Scientist: Which surface of the target does this minibinder cover?

Colleague: The target is a bacterial urease, possibly just one domain of it. The binder's third and fourth helices lie across two helical stretches and a neighboring loop that carries histidine, cysteine and valine.

Scientist: Here is the target sequence: MLALRSSCEHCNVPLSPESGEAMICSFECTFCITCVTELLKEVCPNCGGGFEKRPVRPKELLIKYPASTTVVHKPVAIVAHHKTIKA

And here is the starting binder: FHEKEAYRVLRKYKRLILKKGKSDKELRRIARRAARRFLRTARKEEGLSREELRLLLFTPLFRFLRKAGVSMRNARNIAREARDEVFKNQ

Backbone model:
């Protein structure tokens, strides 16, 4: 089940379950669209794969299946990531 | 030059951005000043490309603005504008 992480892994901005600004990779690492586009250049720093927009869970299902309360904040070494992409 | 050094250079501007009551116009002004200060300090470092400097500047500005309660769209736009204006002349 998609965990619906509460914030961007890089910048820690809140990403509520209703947010249209959350992006996920195939392993469900979660970043905001701003970090993905401006900093990560569409490449996941953890797996090297791409990103897709996180789907929104219907509100009535959030009662039974709430978002994750776990905060994942592991800021990316952006210069190193950029060098990896260009190599 | 590391992300820690970007935060150190911009510490004064973090405090200014986080003060309550700043308008979008004031935040743009502070962000531009922060970007100019960052570039003056970071240009002295060898081995970083122009794109890498732009990347290093963006994160702290964006994070400071978001922490101050600025919407994601506005924080992105303000940080992007400040970066692009300062690097336009470089």
């Amino acid at each position: 089940m998609l965990a619906l992480r509460s914030s961007c892994e890089h910048c820690n901005v809140p990403l509520s379950p209703e947010s249209g600004e959350a992006m996920i990779c195939s392993f469900e690492c979660t970043f905001c669209i701003t970090c993905v586009t401006e900093l990560l250049k569409e490449v996941c720093p953890n797996c090297g794969g791409g990103f897709e927009k996180r789907p929104v869970r219907p509100k009535e299902l959030l009662i039974k299946y709430p978002a994750s309360t776990t905060v994942v904040h592991k800021p990316v070494a952006i210069v190193a990531h950029h060098k990896t992409i260009k190599a | 030059f590391h992300e820690k050094e970007a935060y150190r250079v911009l510490r004064k501007y973090k405090r200014l951005i986080l003060k309550k009551g700043k308008s979008d116009k004031e935040l743009r002004r502070i962000a531009r000043r922060a970007a100019r200060r960052f570039l003056r300090t970071a240009r002295k470092e060898e081995g970083l490309s122009r794109e890498e400097l732009r990347l290093l500047l963006f994160t702290p500005l964006f994070r400071f603005l978001r922490k101050a309660g600025v919407s994601m769209r506005n924080a992105r736009n303000i940080a992007r504008e400040a970066r692009d204006e300062v690097f336009k002349n470089q």

How are substitutions in the binder judged?

Colleague: Each design is compared with the parent, the best design so far. All structures and binding changes are computed predictions, not laboratory measurements.

Scientist: Binder R66, in helix 3, rests against target V13. Is R66L good or bad for binding?

Colleague: Good, by prediction, and it enters the parent. Leucine keeps the V13 contact, and binder R76 gains a hydrogen bond to target T34. A nonpolar side chain probably suits that valine better than a charged one.

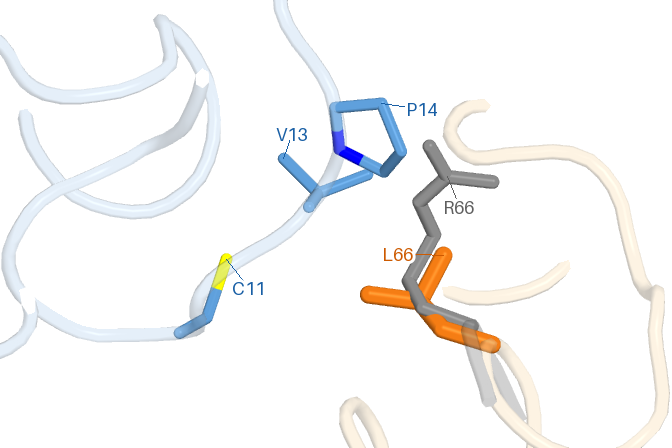
R66L is shown near target C11, V13 and P14, with the old side chain gray, the new one orange and target residues blue. Each close-up shows one of several predicted models, with close polar atoms joined by dashes; the discussion ignores those that don't recur across predictions.

Scientist: Binder E3, in helix 1, grazes target V76, while E51, in helix 3, forms a salt bridge with target K41 and touches H82. Suppose E3L and E51T are introduced. What happens?

Colleague: Binding would probably weaken. No reliable bound arrangement emerges. Losing the salt bridge may matter, but neither substitution is isolated.

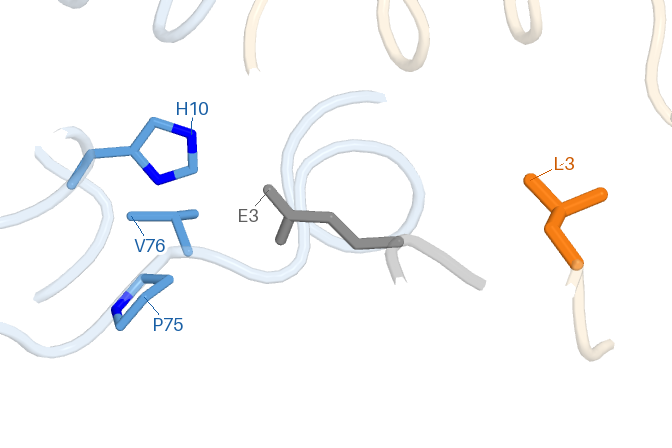
E3L is overlaid on the parent's pose near target H10, P75 and V76.

Scientist: Binder R80, in helix 4, pairs with target E38. Before I order R80K, does it hurt binding?

Colleague: No, the prediction is essentially neutral, so the parent stays. Lysine lies against E38 and keeps the salt bridge, suggesting that either positive side chain serves.

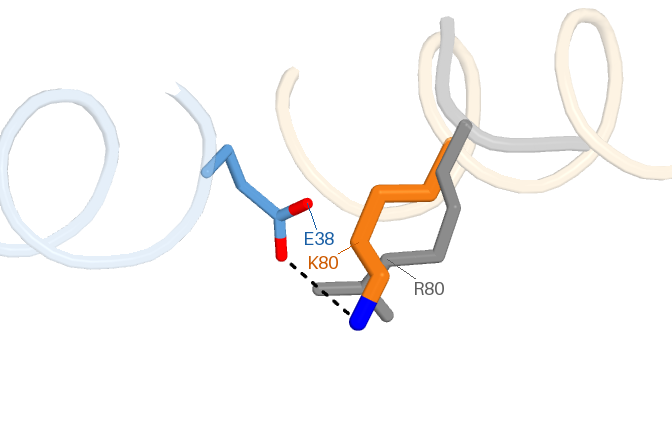
R80K is shown beside target E38.

Scientist: Binder E52, in helix 3, contacts target V79, H82 and K83. I'm tempted to drop E52L. Would I miss a better binder?

Colleague: No, drop it; predicted binding declines, and the binder's placement becomes uncertain. Glutamate may suit the neighboring histidine and lysine in a way that nonpolar leucine cannot.

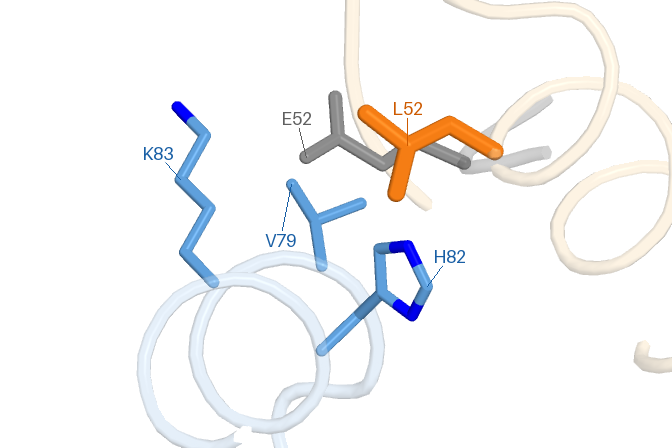
E52L is shown with target V79, H82 and K83.

Scientist: Binder R63, in helix 3, touches target C11. Does R63W retain, exceed or fall short of the parent's binding?

Colleague: It retains it in the model and is not carried forward. Tryptophan meets target P75 instead, while binder T59 loses its packing and hydrogen bond with target H10. The gain and losses may cancel.

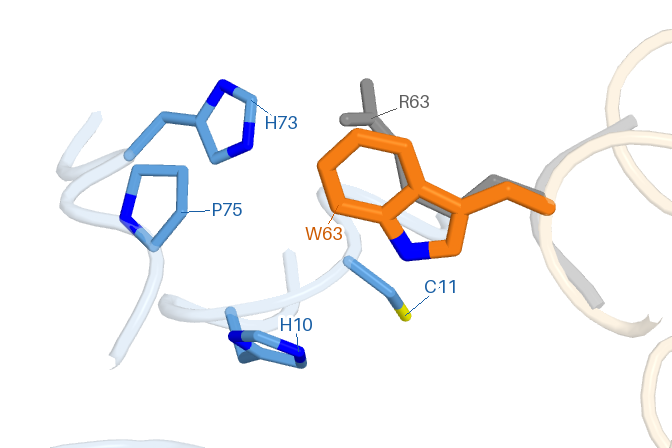
R63W is shown with target H10, C11, H73 and P75.

Scientist: Binder F62, in helix 3, sits against target C11 and T34. Good or bad for binding: F62I?

Colleague: Very bad, as predicted, with no dependable placement on the target. Isoleucine is also hydrophobic, so its shorter, branched shape may be what fits poorly here.

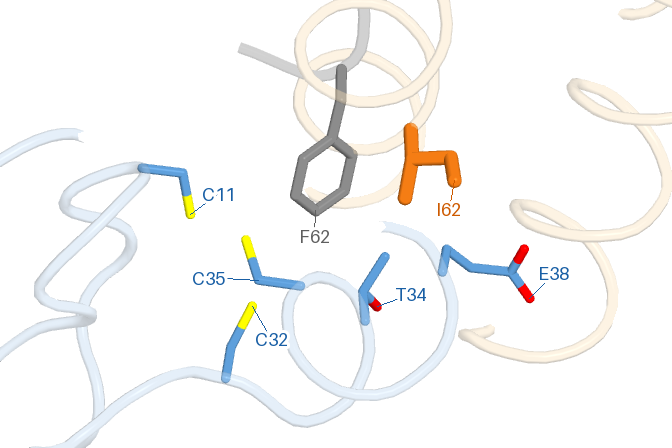
F62I is shown with target C11, C32, T34, C35 and E38.

Scientist: Binder loop residue G47 brushes target K83, and F58, in helix 3, covers target T34, E38 and L39. Suppose G47D and F58V come with E52W and R80K, whose positions face target H82 and E38 respectively. What happens?

Colleague: Binding would probably weaken greatly, and the complex is uncertain. R80K is neutral alone, so suspicion falls on the others, perhaps lost packing at 58 or excess bulk at 52.

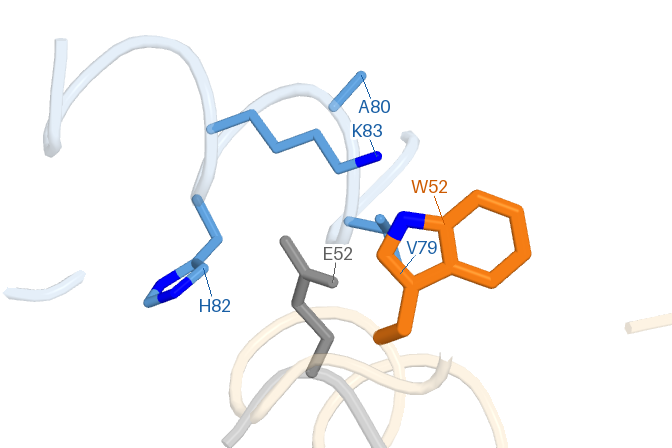
E52W is overlaid on the parent's pose near target V79, A80, H82 and K83.

Scientist: Binder loop residue S49 skims target H82, and L56, in helix 3, meets target V79. Before I order S49G and L56D together with G47S and F58D, does that set hurt?

Colleague: Yes, predicted binding suffers badly, leaving no trustworthy arrangement. The aspartates put charge where hydrophobic side chains sit, one near acidic target E38. That is plausibly costly, though the loop changes could contribute.

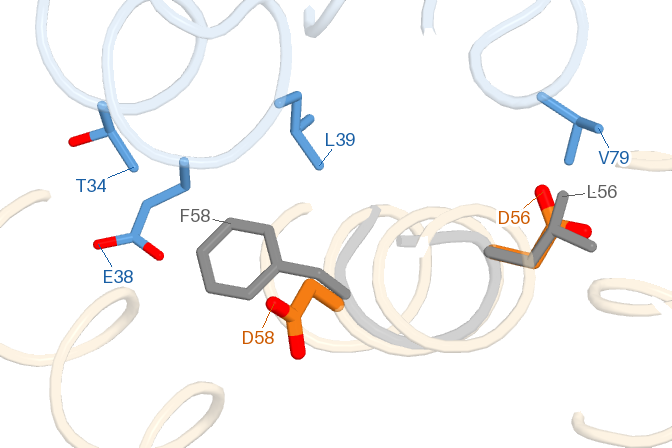
F58D and L56D are overlaid on the parent's pose near target T34, E38, L39 and V79.

Scientist: Binder L55 nestles against target L39, I78 and H82. I'm tempted to drop the design combining L55M with F58N, F62Q and R63M, all on helix 3's contact face. Would I miss a better binder?

Colleague: No, modelled binding declines sharply, with no clear docking position. Making both aromatic residues polar probably removes much of the packing, but no single substitution can be blamed.

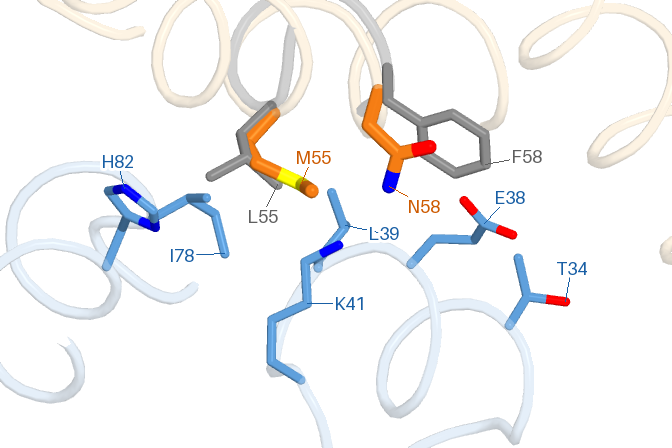
L55M and F58N are overlaid on the parent's pose near target T34, E38, L39, K41, I78 and H82.

Scientist: Binder T59, in helix 3, hydrogen-bonds to target H10, and R76, in helix 4, to target T34. Does a design with T59V, F62N, R63W and R76T retain, exceed or fall short of the parent's binding?

Colleague: It is predicted to retain it, and the parent stands. Binder V59 meets target L39 and I78, T76 keeps the T34 bond, and N62 and W63 make only glancing contact. Binder E3 gains target I78, while binder L55 and F58 lose target L39, and binder M72 loses T34. New packing may offset the losses, so F62 is replaceable in some settings.

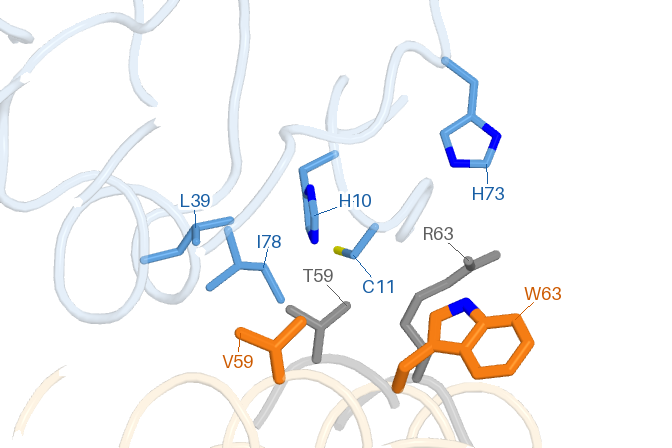
T59V and R63W are shown with target H10, C11, L39, H73 and I78.

Scientist: Binder G47, T59, R63 and R80 face target K83, H10, C11 and E38, respectively. Good or bad: G47N, T59S, R63M and R80K together?

Colleague: Very good, by prediction, and all four enter the parent. Binder S59 keeps the H10 bond and touches target L39, while M63 lies against both H10 and C11. N47 still only grazes K83, and K80 keeps the salt bridge. Binder E52 gains a hydrogen bond to target H82, and F62 reaches target C32 and C35. A small serine and a flexible, nonpolar methionine may seat helix 3 better, but the credit belongs to the set.

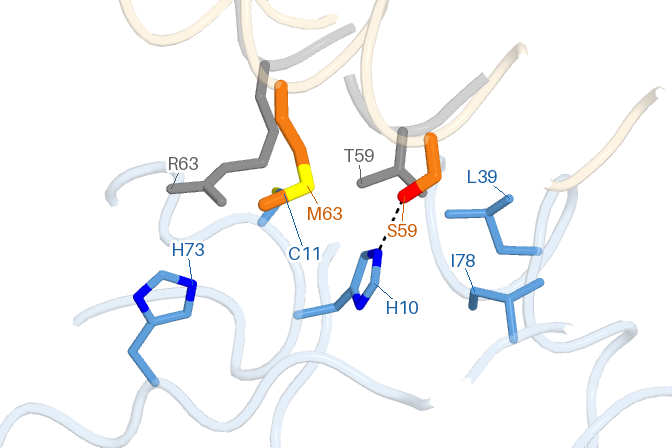
R63M and T59S are shown with target H10, C11, L39, H73 and I78.

Scientist: Binder E3 now hydrogen-bonds to the target backbone at I78 and V79, and E51 and E52 pair with target K41 and K83. Binder M72, in helix 4, touches target V13, E21, C32 and T34. Suppose we introduce E3I, E51D, E52W and M72Y?

Colleague: Binding would probably weaken severely, and no convincing complex forms in the model. Removing two carboxylates and shortening another side chain could disrupt those polar links, while tyrosine may crowd the methionine's site.

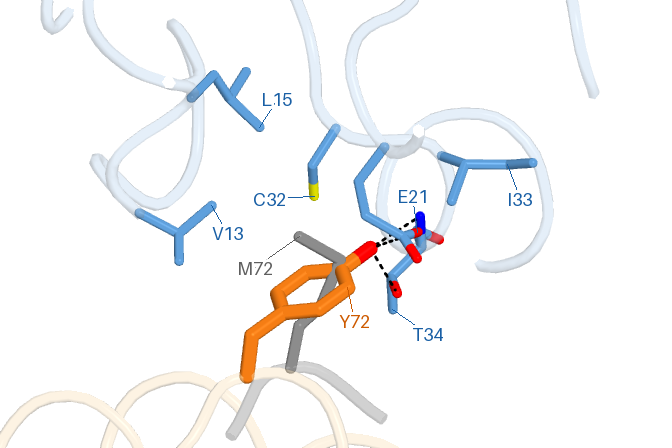
M72Y is shown with target V13, L15, E21, C32, I33 and T34.

Scientist: Binder R83, in helix 4, pairs with target E38, while S49, L56 and F62 still face target H82, V79 and C11. Before I order S49N, L56P, F62L and R83G together, do they hurt?

Colleague: Yes, expected binding suffers greatly, and the pose is unresolved. Proline may distort helix 3, glycine cannot make the salt bridge, and leucine lacks the ring's breadth. Their shares are unknown.

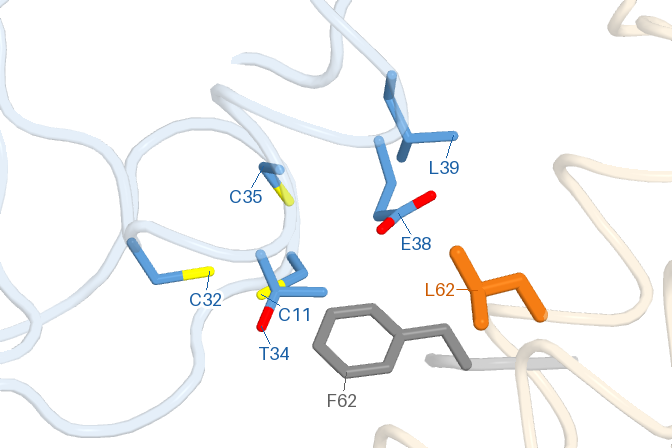
F62L is shown with target C11, C32, T34, C35, E38 and L39.

Scientist: Binder L53, in helix 3, has no lasting target contact, and S59 touches target H10 and L39. Would dropping the L53R and S59N design mean missing a better binder?

Colleague: Yes, keep it; it is predicted to bind better and becomes the parent. N59 makes the same contacts as serine, R53 makes no steady ones, and binder F62 loses target C32 and C35. The contacts don't explain the gain.

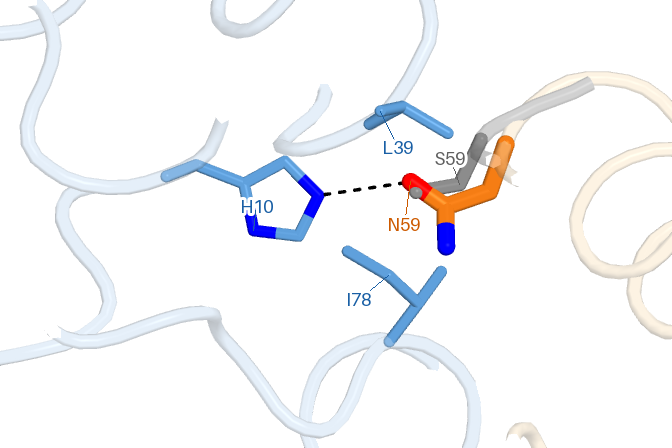
S59N is shown with target H10, L39 and I78.

Scientist: F1, at the binder's tip, has no persistent target contact. Does F1M retain, exceed or fall short of the parent's binding?

Colleague: It retains it, by prediction, and is not adopted. Methionine also stays off the interface, which probably explains the indifference.

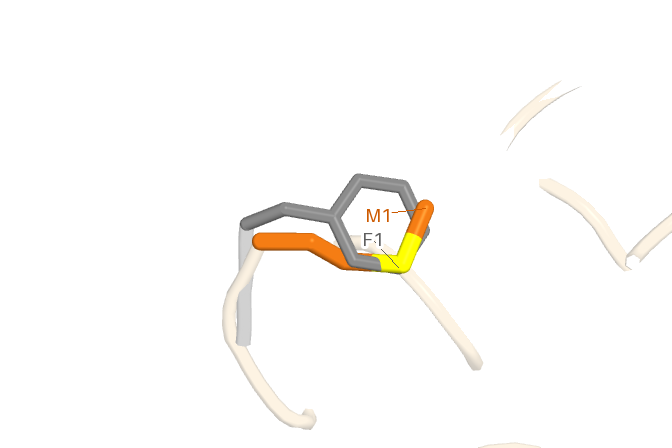
F1M is shown with no target residue close enough to draw.

Scientist: In helix 3, binder N59, M63 and L66 line the target loop bearing H10, C11 and V13. Good or bad: R53K, N59S, M63S and L66F together?

Colleague: Bad, in the model. K53 stays uninvolved and S59 preserves the contacts, but S63 loses H10 and scarcely reaches C11. Binder F66 trades C11 for target P14, and R76 gains target T37. Thinner coverage of H10 and C11 is one possible cause.

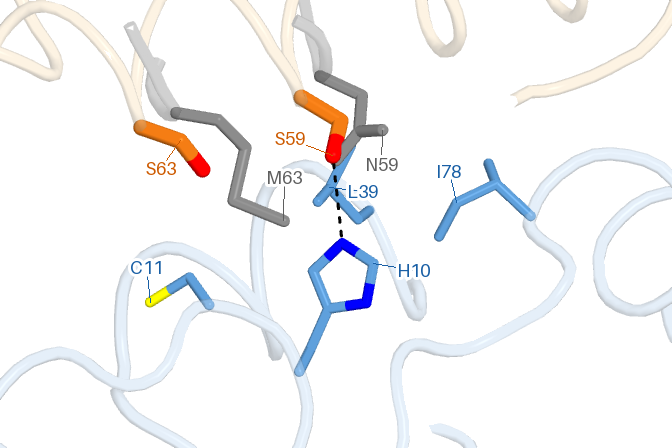
N59S and M63S are shown with target H10, C11, L39 and I78.

Scientist: Binder K12, in helix 1, and the binder's own L39, in helix 2, make no consistent target contact. Suppose K12R and L39R are introduced?

Colleague: Binding would probably weaken. Neither arginine engages the target. Binder E45 gains target V79, but E3 loses its packing against target A77 and I78 and its bond to the I78 backbone. Helix 1 may shift indirectly.

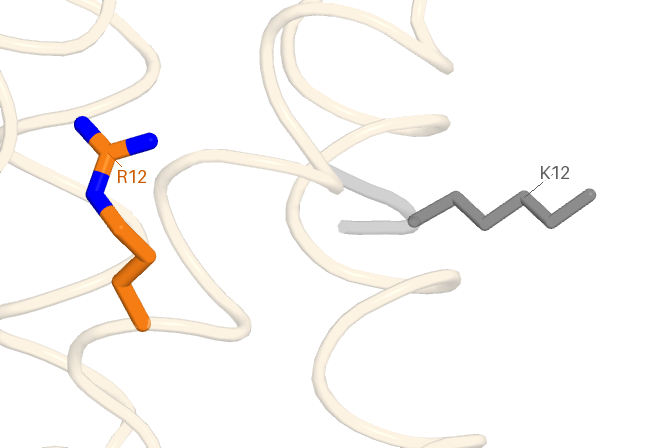
K12R is shown with the parent overlaid on the new pose and no target residue close enough to draw.

Scientist: Binder F62 touches target C11 and T34, while R76 now touches T34 and forms a salt bridge with target E38. Before I order F62W with R76T, does the pair hurt?

Colleague: Yes, predicted binding suffers. Tryptophan adds target C35 and threonine hydrogen-bonds to T34, but that salt bridge disappears, as does a backbone hydrogen bond between binder N47 and target K83. Those losses may outweigh the extra packing.

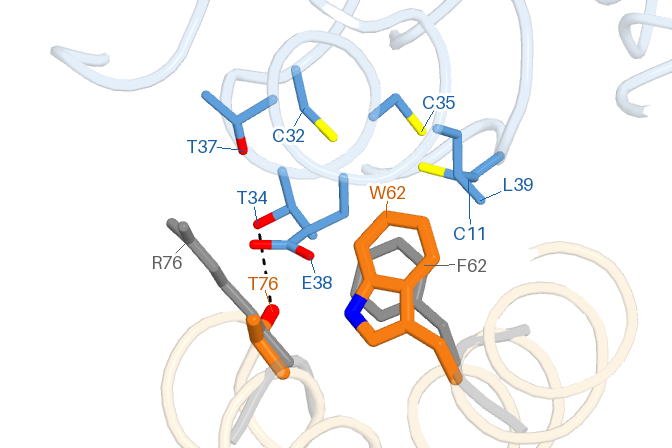
F62W and R76T are shown with target C11, C32, T34, C35, T37, E38 and L39.

Scientist: Binder K22 sits in a loop without regular target contact. I'm tempted to drop K22L. Would I miss a better binder?

Colleague: No, drop it; computed binding declines. Leucine stays off the target too, yet binder E3 again loses its hold on target A77 and I78. How the loop change causes that is unclear.

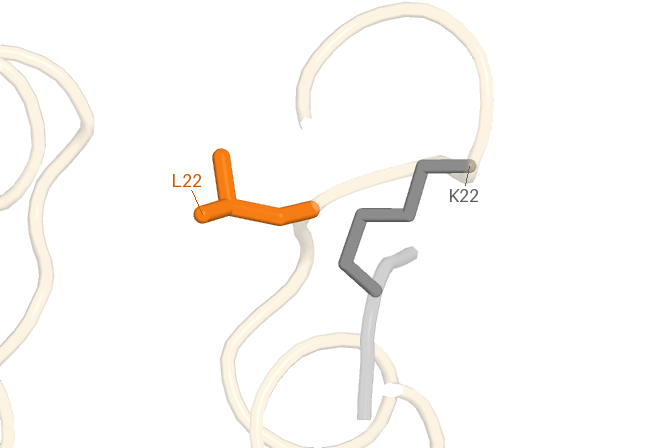
K22L is shown with no target residue close enough to draw.

Scientist: Which design comes out best overall?

Colleague: The one carrying G47N, L53R, T59N, R63M, R66L and R80K. Its predicted binding is far better than the starting binder's, and its interface is modelled with confidence. Its sequence is: FHEKEAYRVLRKYKRLILKKGKSDKELRRIARRAARRFLRTARKEENLSREERRLLLFNPLFMFLLKAGVSMRNARNIAKEARDEVFKNQ

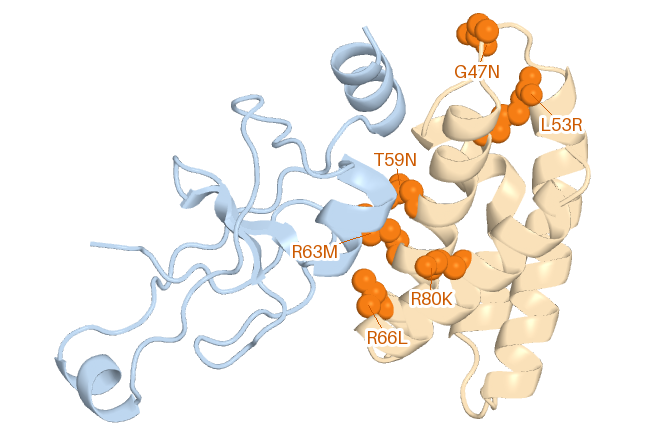
The whole final complex shows the target in pale blue, the binder in pale orange and side chains that differ from the start as orange spheres.

Scientist: So what does this target want from a binder?

Colleague: The predictions favor a largely hydrophobic face on helix 3. Binder L55, L56 and F58 cover target L39, I78 and V79, while F62, M63 and L66, helped by M72, cover target H10, C11, V13 and T34. At binder position 59, a compact polar side chain bonding to H10 fits well, though that bond is not indispensable.

Around this face they favor complementary polar groups: binder E51 and E52 toward target K41, H82 and K83, binder E3 toward the target backbone at I78 and V79, and positive side chains at binder 76, 80 and 83 around target E38.

They disfavor leucine at 52 and isoleucine at 62, as well as combinations that put aspartate or proline into the hydrophobic face or strip away salt bridges. Even substitutions away from the interface call for care, since some lower predicted binding.